The starting design was an antibody Fv modelled against a DUF7344 domain-containing protein from Halomicroarcula laminariae.

Starting design: VH: QVQLVQSGAEVKKPGSSVKVSCKASGYTDTNGKTNWVRQAPGQGLEWMGRVIAKNGTTDYAEKFKKRVTITADKSTSTAYMELSSLRSEDTAVYYCARRNVGRGYREYWGQGTLVTVSS VL: EIVLTQSPDFQSVTPKEKVTITCSANSAVDHMYWYQQKPDQSPKLWVHGTSKLASGVPSRFSGSGSGTDFTLTINSLEAEDAATYYCHHYEYGSRTFGGGTKVEIK

Target: MTDQAIGYGPLFSVLAHPRRRALVVLLAIAPEGSLDLATAAHVLAVLEDGSGVSTKQVRNVRTSLKRSHQAPLQTADIVEYGTSRLERGPRFGAAVRAIAHAAEKPQTQQ

Backbone model:
């Protein structure tokens, strides 16, 4: 037992939401660890609903990234938000390891 | 050009409070985090807490949690740190710091504010 | 709370020689950050994510380590590198600095 790194607490609570985990994975493969918010919303919508997503579906994801997901991710230091861009935060590596340790990963790279 | 400008030095009596301001000039956005760090004379750095301007969310070091209040005013691009029940060991230079997203990995620090607590 | 212990507290080093600063944590941390501070100046972020140099930092600096043991290295000391260096970590509920290492030119 006992690795505190696999323990739970606030990091796992934040990452319980599948969209947040998928966003972490996207930032892990993004060039320079940075991703345009509109691009992130589009890719996440496709991952969730398949190709051919509507503009409304993409817009809904984009709104949720700002309204629902920003505070948890930013407060936990996992993702940094700019006006139109997302970047890896100081605890990003811990988030990646937590996702990998939990053994429930989104589909890998397309 | 991003700059953090802090309020001037203060001399305070034990038991009183101090409120230090940190105004960002140049381009910054409201998503940033403003951290507060202090340094007693001849000593090392000590993190006190931080605030996220967009939603006002704070995180405080346990040592200061009962005495510190950190706030942000988005309309003036200013963060504040208020420390209450001052003691002589609170004599220090108080710094604010923040990072701008989308400008590479850069962190900006204010010039520091000396707070002297003496009777 | 995670305690960071830096070693040595002080080094006086001949120009062009190698400087090695260590930072040991009392339990494992994800990454180490390093700050440079010169007298009467604000600290400057120097290394982030253990090994990535902040903007404008000369390539003679490098950071390394994992787990509990981390190192900042200056492979050929220049006069402008005389400063105090602090390690710093992020952990949920704990963010602390090391005690500092002062580097002077001999």
């Amino acid at each position: 037992m006992t690795d505190q790194a696999i323990g739970y607490g606030p990091l796992f609570s934040v990452l319980a939401h599948p969209r947040r985990r998928a966003l972490v994975v996207l930032l892990a493969i993004a060039p320079e660890g940075s991703l345009d918010l509109a691009t992130a919303a589009h890719v996440l919508a496709v991952l969730e609903d398949g190709s051919g997503v509507s503009t409304k579906q993409v817009r809904n994801v984009r709104t949720s990234l700002k309204r629902s997901h920003q505070a948890p991710l930013q407060t936990a230091d996992i993702v940094e938000y700019g006006t139109s861009r997302l970047e890896r935060g100081p605890r990003f590596g811990a988030a990646v390891r937590a996702i990998a340790h939990a053994a429930e990963k989104p589909q890998t790279q397309q | 050009q991003v700059q953090l400008v802090q309020s001037g030095a203060e001399v305070k009596k034990p038991g009183s409070s101090v409120k230090v301001s940190c105004k960002a000039s140049g381009y910054t956005d409201t998503n940033g985090k403003t951290n507060w760090v202090r340094q007693a004379p001849g000593q090392g750095l000590e993190w006190m807490g931080r605030v996220i301007a967009k939603n006002g969310t704070t995180d405080y070091a346990e040592k200061f949690k009962k005495r510190v209040t950190i706030t942000a005013d988005k309309s003036t691009s200013t963060a504040y740190m208020e420390l209450s029940s001052l003691r002589s060991e609170d004599t220090a230079v108080y710094y604010c710091a923040r990072r701008n997203v989308g400008r590479g990995y850069r962190e900006y620090w204010g010039q520091g504010t000396l707070v002297t607590v003496s009777s | 709370e995670i305690v960071l212990t830096q070693s040595p507290d002080f080094q006086s080093v001949t120009p062009k020689e190698k400087v090695t600063i260590t930072c040991s944590a009392n339990s494992a941390v994800d990454h180490m950050y390093w700050y440079q501070q010169k007298p009467d100046q604000s600290p400057k972020l120097w290394v982030h994510g253990t090994s990535k140099l902040a903007s404008g930092v000369p390539s003679r600096f490098s950071g390394s380590g994992s787990g509990t043991d981390f190192t900042l290295t200056i492979n050929s000391l220049e006069a402008e590198d005389a400063a105090t260096y602090y390690c710093h970590h992020y952990e949920y509920g704990s963010r602390t600095f090391g005690g500092g290492t002062k580097v002077e030119i001999k």

VH lay along the target helix bearing Gln70 and Gln74 and reached the strands around Glu80 and Glu87, with VH Lys33 forming salt bridges to Asp77 and Glu80. VL covered the target from Pro90 to Arg97.

All structures were predicted, and each effect came from comparing computed interfaces, not from measurement. Numbering is sequential along each chain; binder residues are marked VH or VL, and unmarked residues are the target's.

## Variant 1

The edits were aspartate in place of VH Gly102, whose backbone hydrogen-bonded to Glu87, and arginine in place of VL Gly93, which had no stable contact. Their predicted outcome for target engagement was an improvement, and this became the working design.

VH Asp102 rested against Gly82 and Thr83, hydrogen-bonding to the backbone from Thr83 to Arg85 and to the Thr83 and Ser84 side chains. A carboxylate suits such a loop of amides and hydroxyls. VL Arg93 found no steady partner, although neither edit was tested alone.

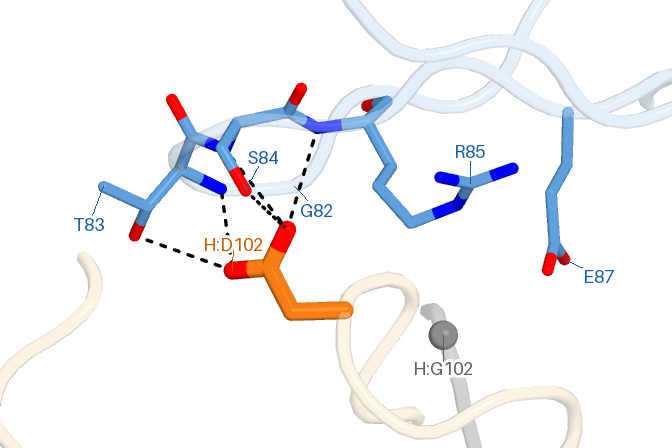
Aspartate (orange) in place of VH Gly102 (gray), with target Gly82 to Arg85 and Glu87 (blue). These views use one predicted model apiece and draw its polar contacts as dashes; the description keeps to bonds found in a majority of the models.

## Variant 2

This variant had leucine in place of VH Asp29, tyrosine in place of VH Gly104 and methionine in place of VL Tyr33. The originals grazed Gly82 and Thr83, Glu87, and Pro90, respectively. Given these edits, the binder was expected to bind far worse.

The complex could not be modelled reliably, and such faint original contacts did not explain the loss.

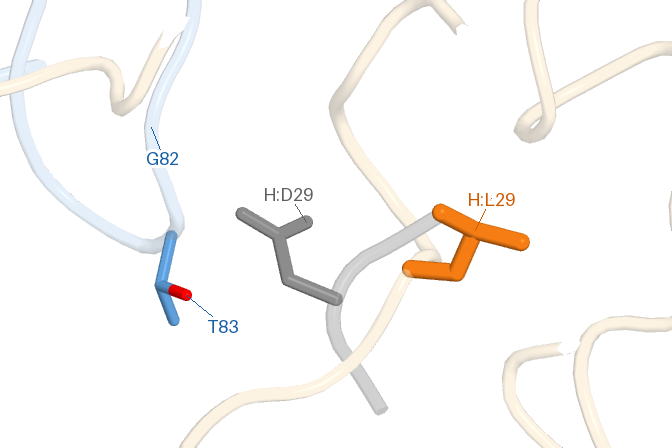
Leucine in place of VH Asp29, with target Gly82 and Thr83.

## Variant 3

Threonine went in place of VH Val101, which lay against Glu80, Tyr81, Gly82, Arg85 and Glu87. Glutamate went in place of VL Asp30, which hydrogen-bonded to the Ala94 backbone and paired with Arg97. With both present, predicted engagement was far worse than the working design's.

VH Thr101 hydrogen-bonded to the Gly82 backbone but kept only the Glu87 packing, and VH Asp102 lost bonds to Ser84 and the Arg85 backbone. VL Glu30 touched Gly93 and kept the salt bridge, but lost Ala94. Added polarity at the first site or added length at the second may have spoiled the fit.

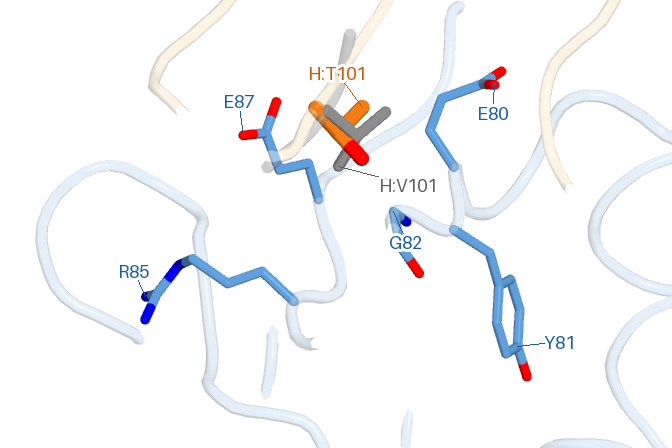
Threonine in place of VH Val101, with target Glu80 to Gly82, Arg85 and Glu87.

## Variant 4

Lysine in place of VH Asp29 and aspartate in place of VL Tyr33 revisited the faint contacts with Gly82, Thr83 and Pro90. Threonine went in place of VH Ile52, which leaned on Gln74. In the prediction, the binder ended up binding far worse.

No dependable placement emerged. Altered charges or the loss of nonpolar bulk could have been responsible.

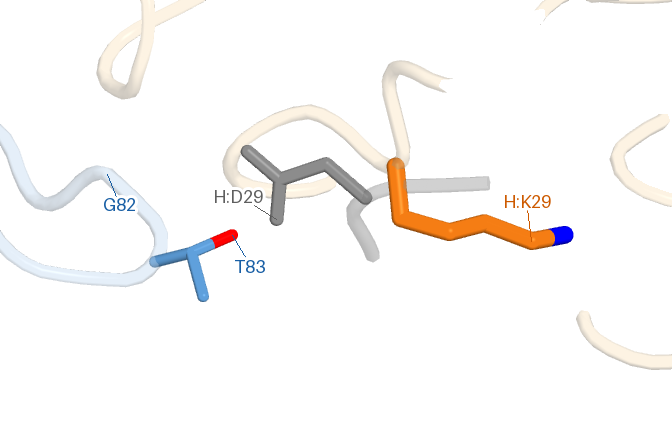
Lysine in place of VH Asp29, overlaid on the working design's pose, with target Gly82 and Thr83.

## Variant 5

Phenylalanine went in place of VH Asn55, which skimmed Ala71 and Thr75. Glycine in place of VL Tyr90 and serine in place of VL Glu91 changed residues that rested on Pro90 and brushed Arg91, respectively. Relative to the working design, these edits seemed to leave predicted complex formation about the same, and they were not kept.

VH Phe55 settled against Gln70 and Ala71, while VL Gly90 and VL Ser91 only grazed Pro90 and Arg91. Packing gained by one ring may have offset packing lost with the other.

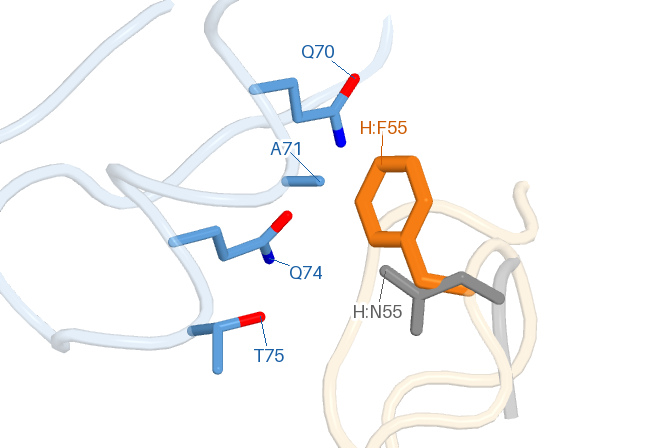
Phenylalanine in place of VH Asn55, with target Gln70, Ala71, Gln74 and Thr75.

## Variant 6

Tyrosines went in place of VH Arg50, VH Lys54 and VH Asp102, which hydrogen-bonded to the Thr75 backbone, Gln70 and the Thr83 loop, respectively. The computed outcome for engagement was a large loss.

The binder's position became uncertain. Bulky rings probably could not reproduce the bonds of the charged side chains.

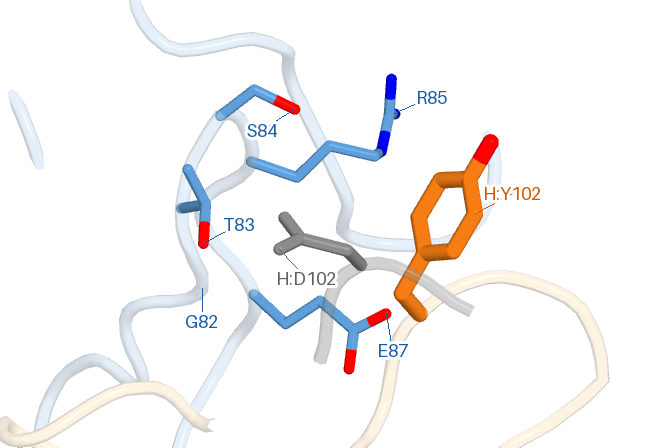
Tyrosine in place of VH Asp102, overlaid on the working design's pose, with target Gly82 to Arg85 and Glu87.

## Variant 7

The edits were aspartate in place of VH Ile52, which contacted Gln74, and asparagine in place of VH Asp102, which held the Thr83 loop. Given this pair, the binder was predicted to bind far worse.

No reliable complex resulted. Asparagine lacks the charge and one acceptor oxygen of aspartate, but losing the nonpolar contact on Gln74 was also a plausible cause.

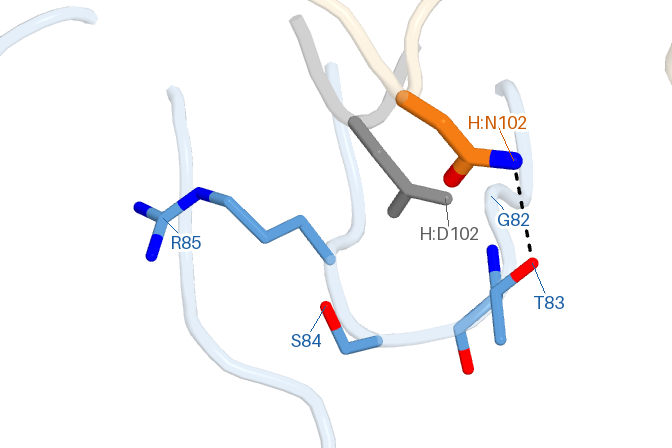
Asparagine in place of VH Asp102, with target Gly82 to Arg85.

## Variant 8

Tyrosine went in place of VH Arg50, which bonded to the Thr75 backbone, and glycine in place of VL Asp30, the partner of Ala94 and Arg97. With these edits, modelled engagement was far worse than the working design's.

The new contacts were unresolved. Glycine cannot form a salt bridge, and tyrosine may have missed the backbone carbonyl that arginine reached.

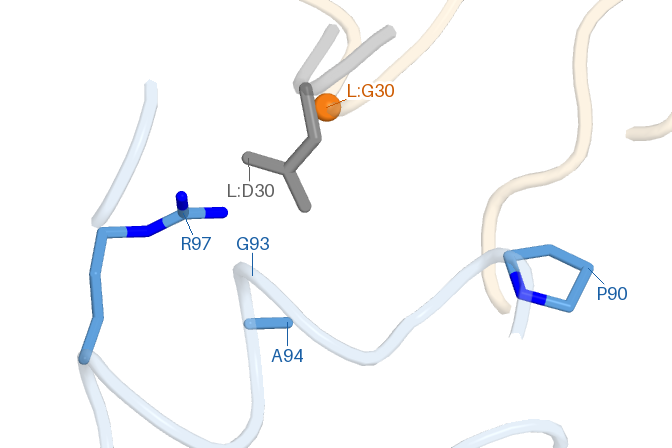
Glycine in place of VL Asp30, with target Pro90, Gly93, Ala94 and Arg97.

## Variant 9

This variant carried asparagine in place of VH Lys54, lysine in place of VH Arg99 and leucine in place of VH Asp102. The originals respectively bonded to Gln70, brushed Glu80 and held the Thr83 loop. The binder ended up with far worse predicted binding.

It could not be placed with confidence. Leucine's side chain cannot hydrogen-bond to the loop, which may have contributed.

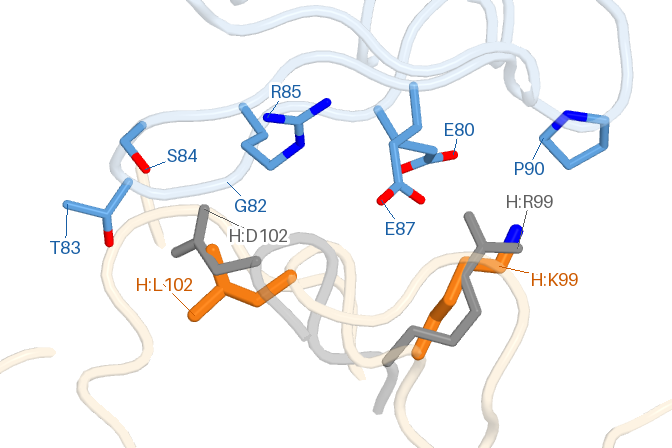
Leucine in place of VH Asp102 and lysine in place of VH Arg99, with target Glu80, Gly82 to Arg85, Glu87 and Pro90.

## Variant 10

Proline went in place of VH Ile52, which leaned on Gln74, and glutamate in place of VL Asp30, which held Ala94 and Arg97. Relative to the working design, the pair was predicted to strongly disfavor complex formation.

No trustworthy arrangement was found. Proline may have distorted CDR-H2, although the same glutamate had also accompanied the loss in variant 3.

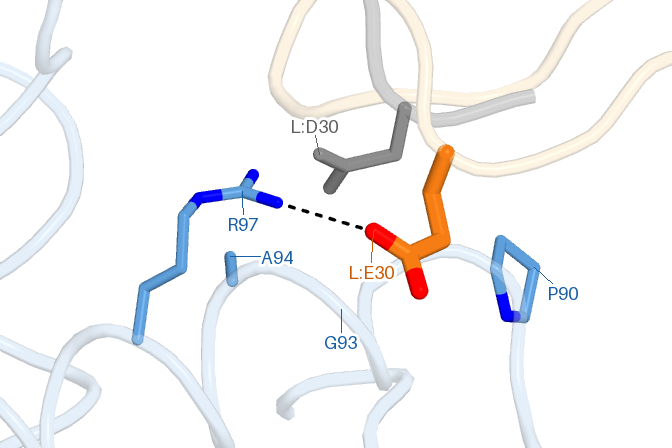
Glutamate in place of VL Asp30, with target Pro90, Gly93, Ala94 and Arg97.

## Variant 11

The edits were phenylalanine in place of VH Asn55, glutamate in place of VH Arg99 and arginine in place of VL Lys52. The originals lightly touched Ala71 and Thr75, Glu80, and Glu32, respectively. The predicted outcome for engagement was an improvement, and all three entered the working design.

VH Phe55 again covered Gln70 and Ala71, while VL Arg52 hydrogen-bonded to the Glu32 backbone and formed a salt bridge with Glu87. Together these gains apparently outweighed placing VH Glu99 near the like-charged Glu80, and losing both the VH Val101 contact with Gly82 and the VL Arg95 salt bridge to Asp77.

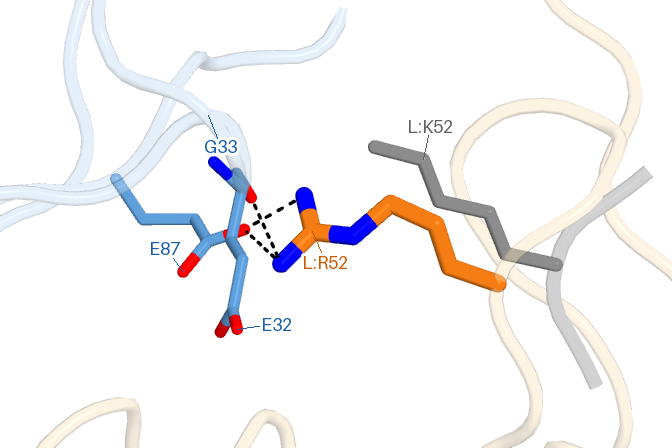
Arginine in place of VL Lys52, with target Glu32, Gly33 and Glu87.

## Variant 12

Isoleucine went in place of VH Lys54, which bonded to Gln70, and arginine in place of VH Tyr105, which lay against Glu87. Aspartate went in place of VL Tyr90, which bonded to Asp77 and rested on Pro90. Given these edits, the binder was expected to bind far worse.

Its placement was unreliable. Possible causes included the lost Gln70 bond, the missing rings and a new negative charge near Asp77.

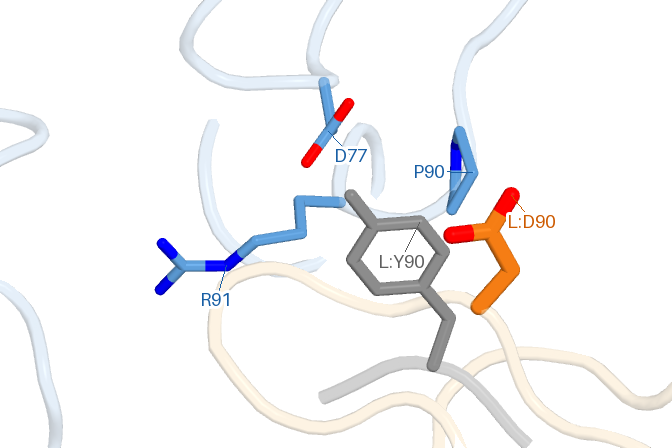
Aspartate in place of VL Tyr90, overlaid on the working design's pose, with target Asp77, Pro90 and Arg91.

## Variant 13

Tryptophan went in place of VL Tyr90, the partner of Asp77 and Pro90, and lysine in place of VL Arg93, which had no steady partner. With both present, predicted engagement roughly matched that of the working design, which was retained.

VL Trp90 kept the packing without the Asp77 hydrogen bond, VL Lys93 stayed free, and VH Asp29 lost a bond to Thr83. Another aromatic ring thus seemed acceptable beside Pro90.

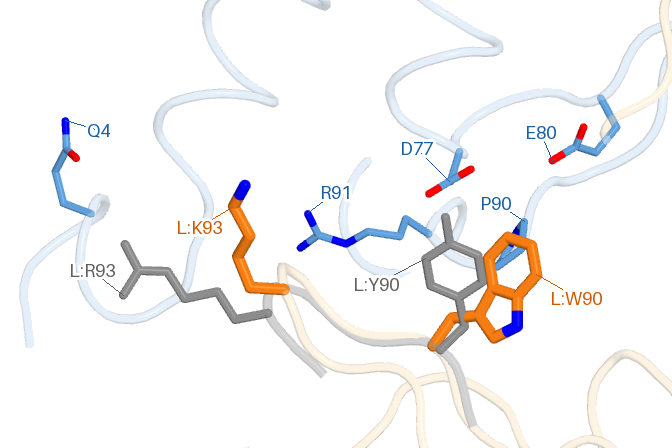
Tryptophan in place of VL Tyr90 and lysine in place of VL Arg93, with target Gln4, Asp77, Glu80, Pro90 and Arg91.

## Variant 14

Lysines went in place of VH Asn31, which bonded to Gln70 and Gln74 and contacted Tyr81 and Gly82, and VH Phe55, which covered Gln70 and Ala71. As modelled, the binder ended up binding far worse.

VH Lys31 only grazed Gln74, and VH Lys55 retained just Ala71. Bonds from VH Lys54 to Gln70 and VH Asp29 to Thr83 disappeared, though VL Arg95 regained Asp77. Losing the contacts around Gln70 probably mattered.

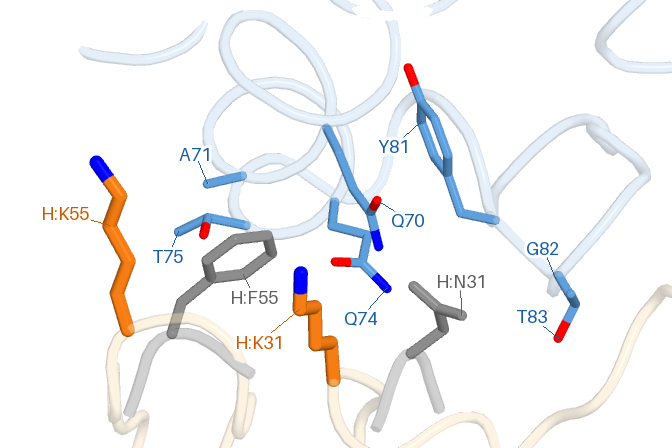
Lysines in place of VH Asn31 and VH Phe55, with target Gln70, Ala71, Gln74, Thr75 and Tyr81 to Thr83.

## Variant 15

Threonine went in place of VH Glu99, which sat near Glu80, and methionine in place of VL His31, which skimmed Pro90 and Gly93. Relative to the working design, the edits seemed to favor predicted complex formation, and both were kept.

VH Thr99 made no stable contact, and VL Met31 only brushed Gly89, Pro90 and Gly93. Relief of charge repulsion was a plausible reason, but neither edit was isolated.

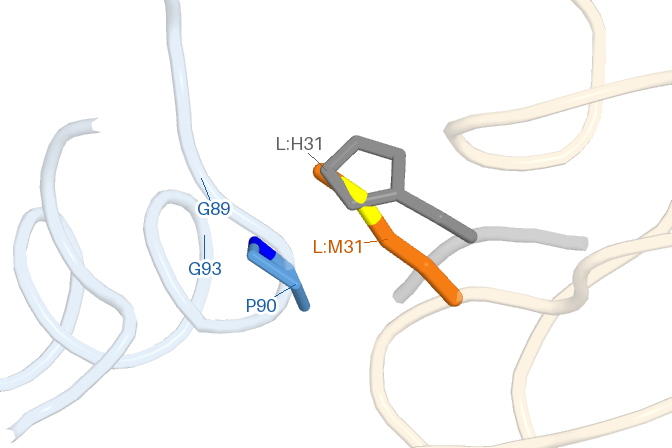
Methionine in place of VL His31, with target Gly89, Pro90 and Gly93.

## Final design and target preferences

Variant 15 was the best overall, with predicted binding far better than the start's. It carried VH Phe55, VH Thr99, VH Asp102, VL Met31, VL Arg52 and VL Arg93.

Final design: VH: QVQLVQSGAEVKKPGSSVKVSCKASGYTDTNGKTNWVRQAPGQGLEWMGRVIAKFGTTDYAEKFKKRVTITADKSTSTAYMELSSLRSEDTAVYYCARTNVDRGYREYWGQGTLVTVSS VL: EIVLTQSPDFQSVTPKEKVTITCSANSAVDMMYWYQQKPDQSPKLWVHGTSRLASGVPSRFSGSGSGTDFTLTINSLEAEDAATYYCHHYEYRSRTFGGGTKVEIK

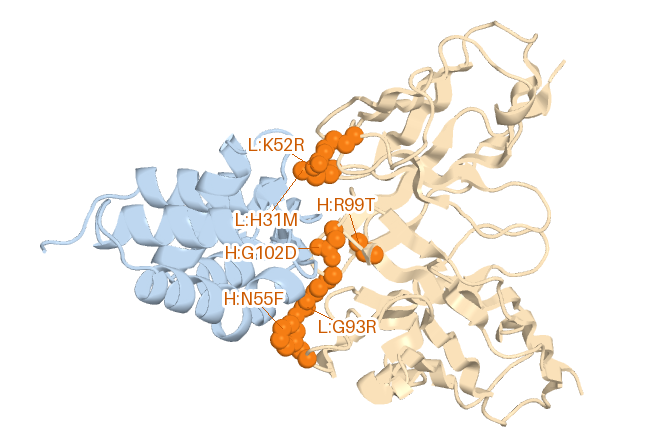
The final complex, with the target pale blue, the binder pale orange and side chains changed from the start as orange spheres.

Because edits were always combined, preferences at single positions remained inferences. Along the Gln70 helix, the predictions favored hydrogen-bonding side chains at VH Asn31, VH Arg50 and VH Lys54, with nonpolar packing from VH Ile52 and VH Phe55. At the strands and Thr83 loop, they favored nonpolar VH Val101, the short carboxylate of VH Asp102 and aromatic VH Tyr105. Complementary charges joined VH Lys33 to Asp77 and Glu80, VL Arg52 to Glu87, and VL Asp30 to Arg97, while the rings of VL Tyr33 and VL Tyr90 met Pro90.

The predictions disfavored combinations that replaced VH Asp29, VH Ile52, VH Asp102 or VL Asp30, or that stripped contacts from Gln70. They also leaned toward keeping acidic side chains away from Asp77 and Glu80.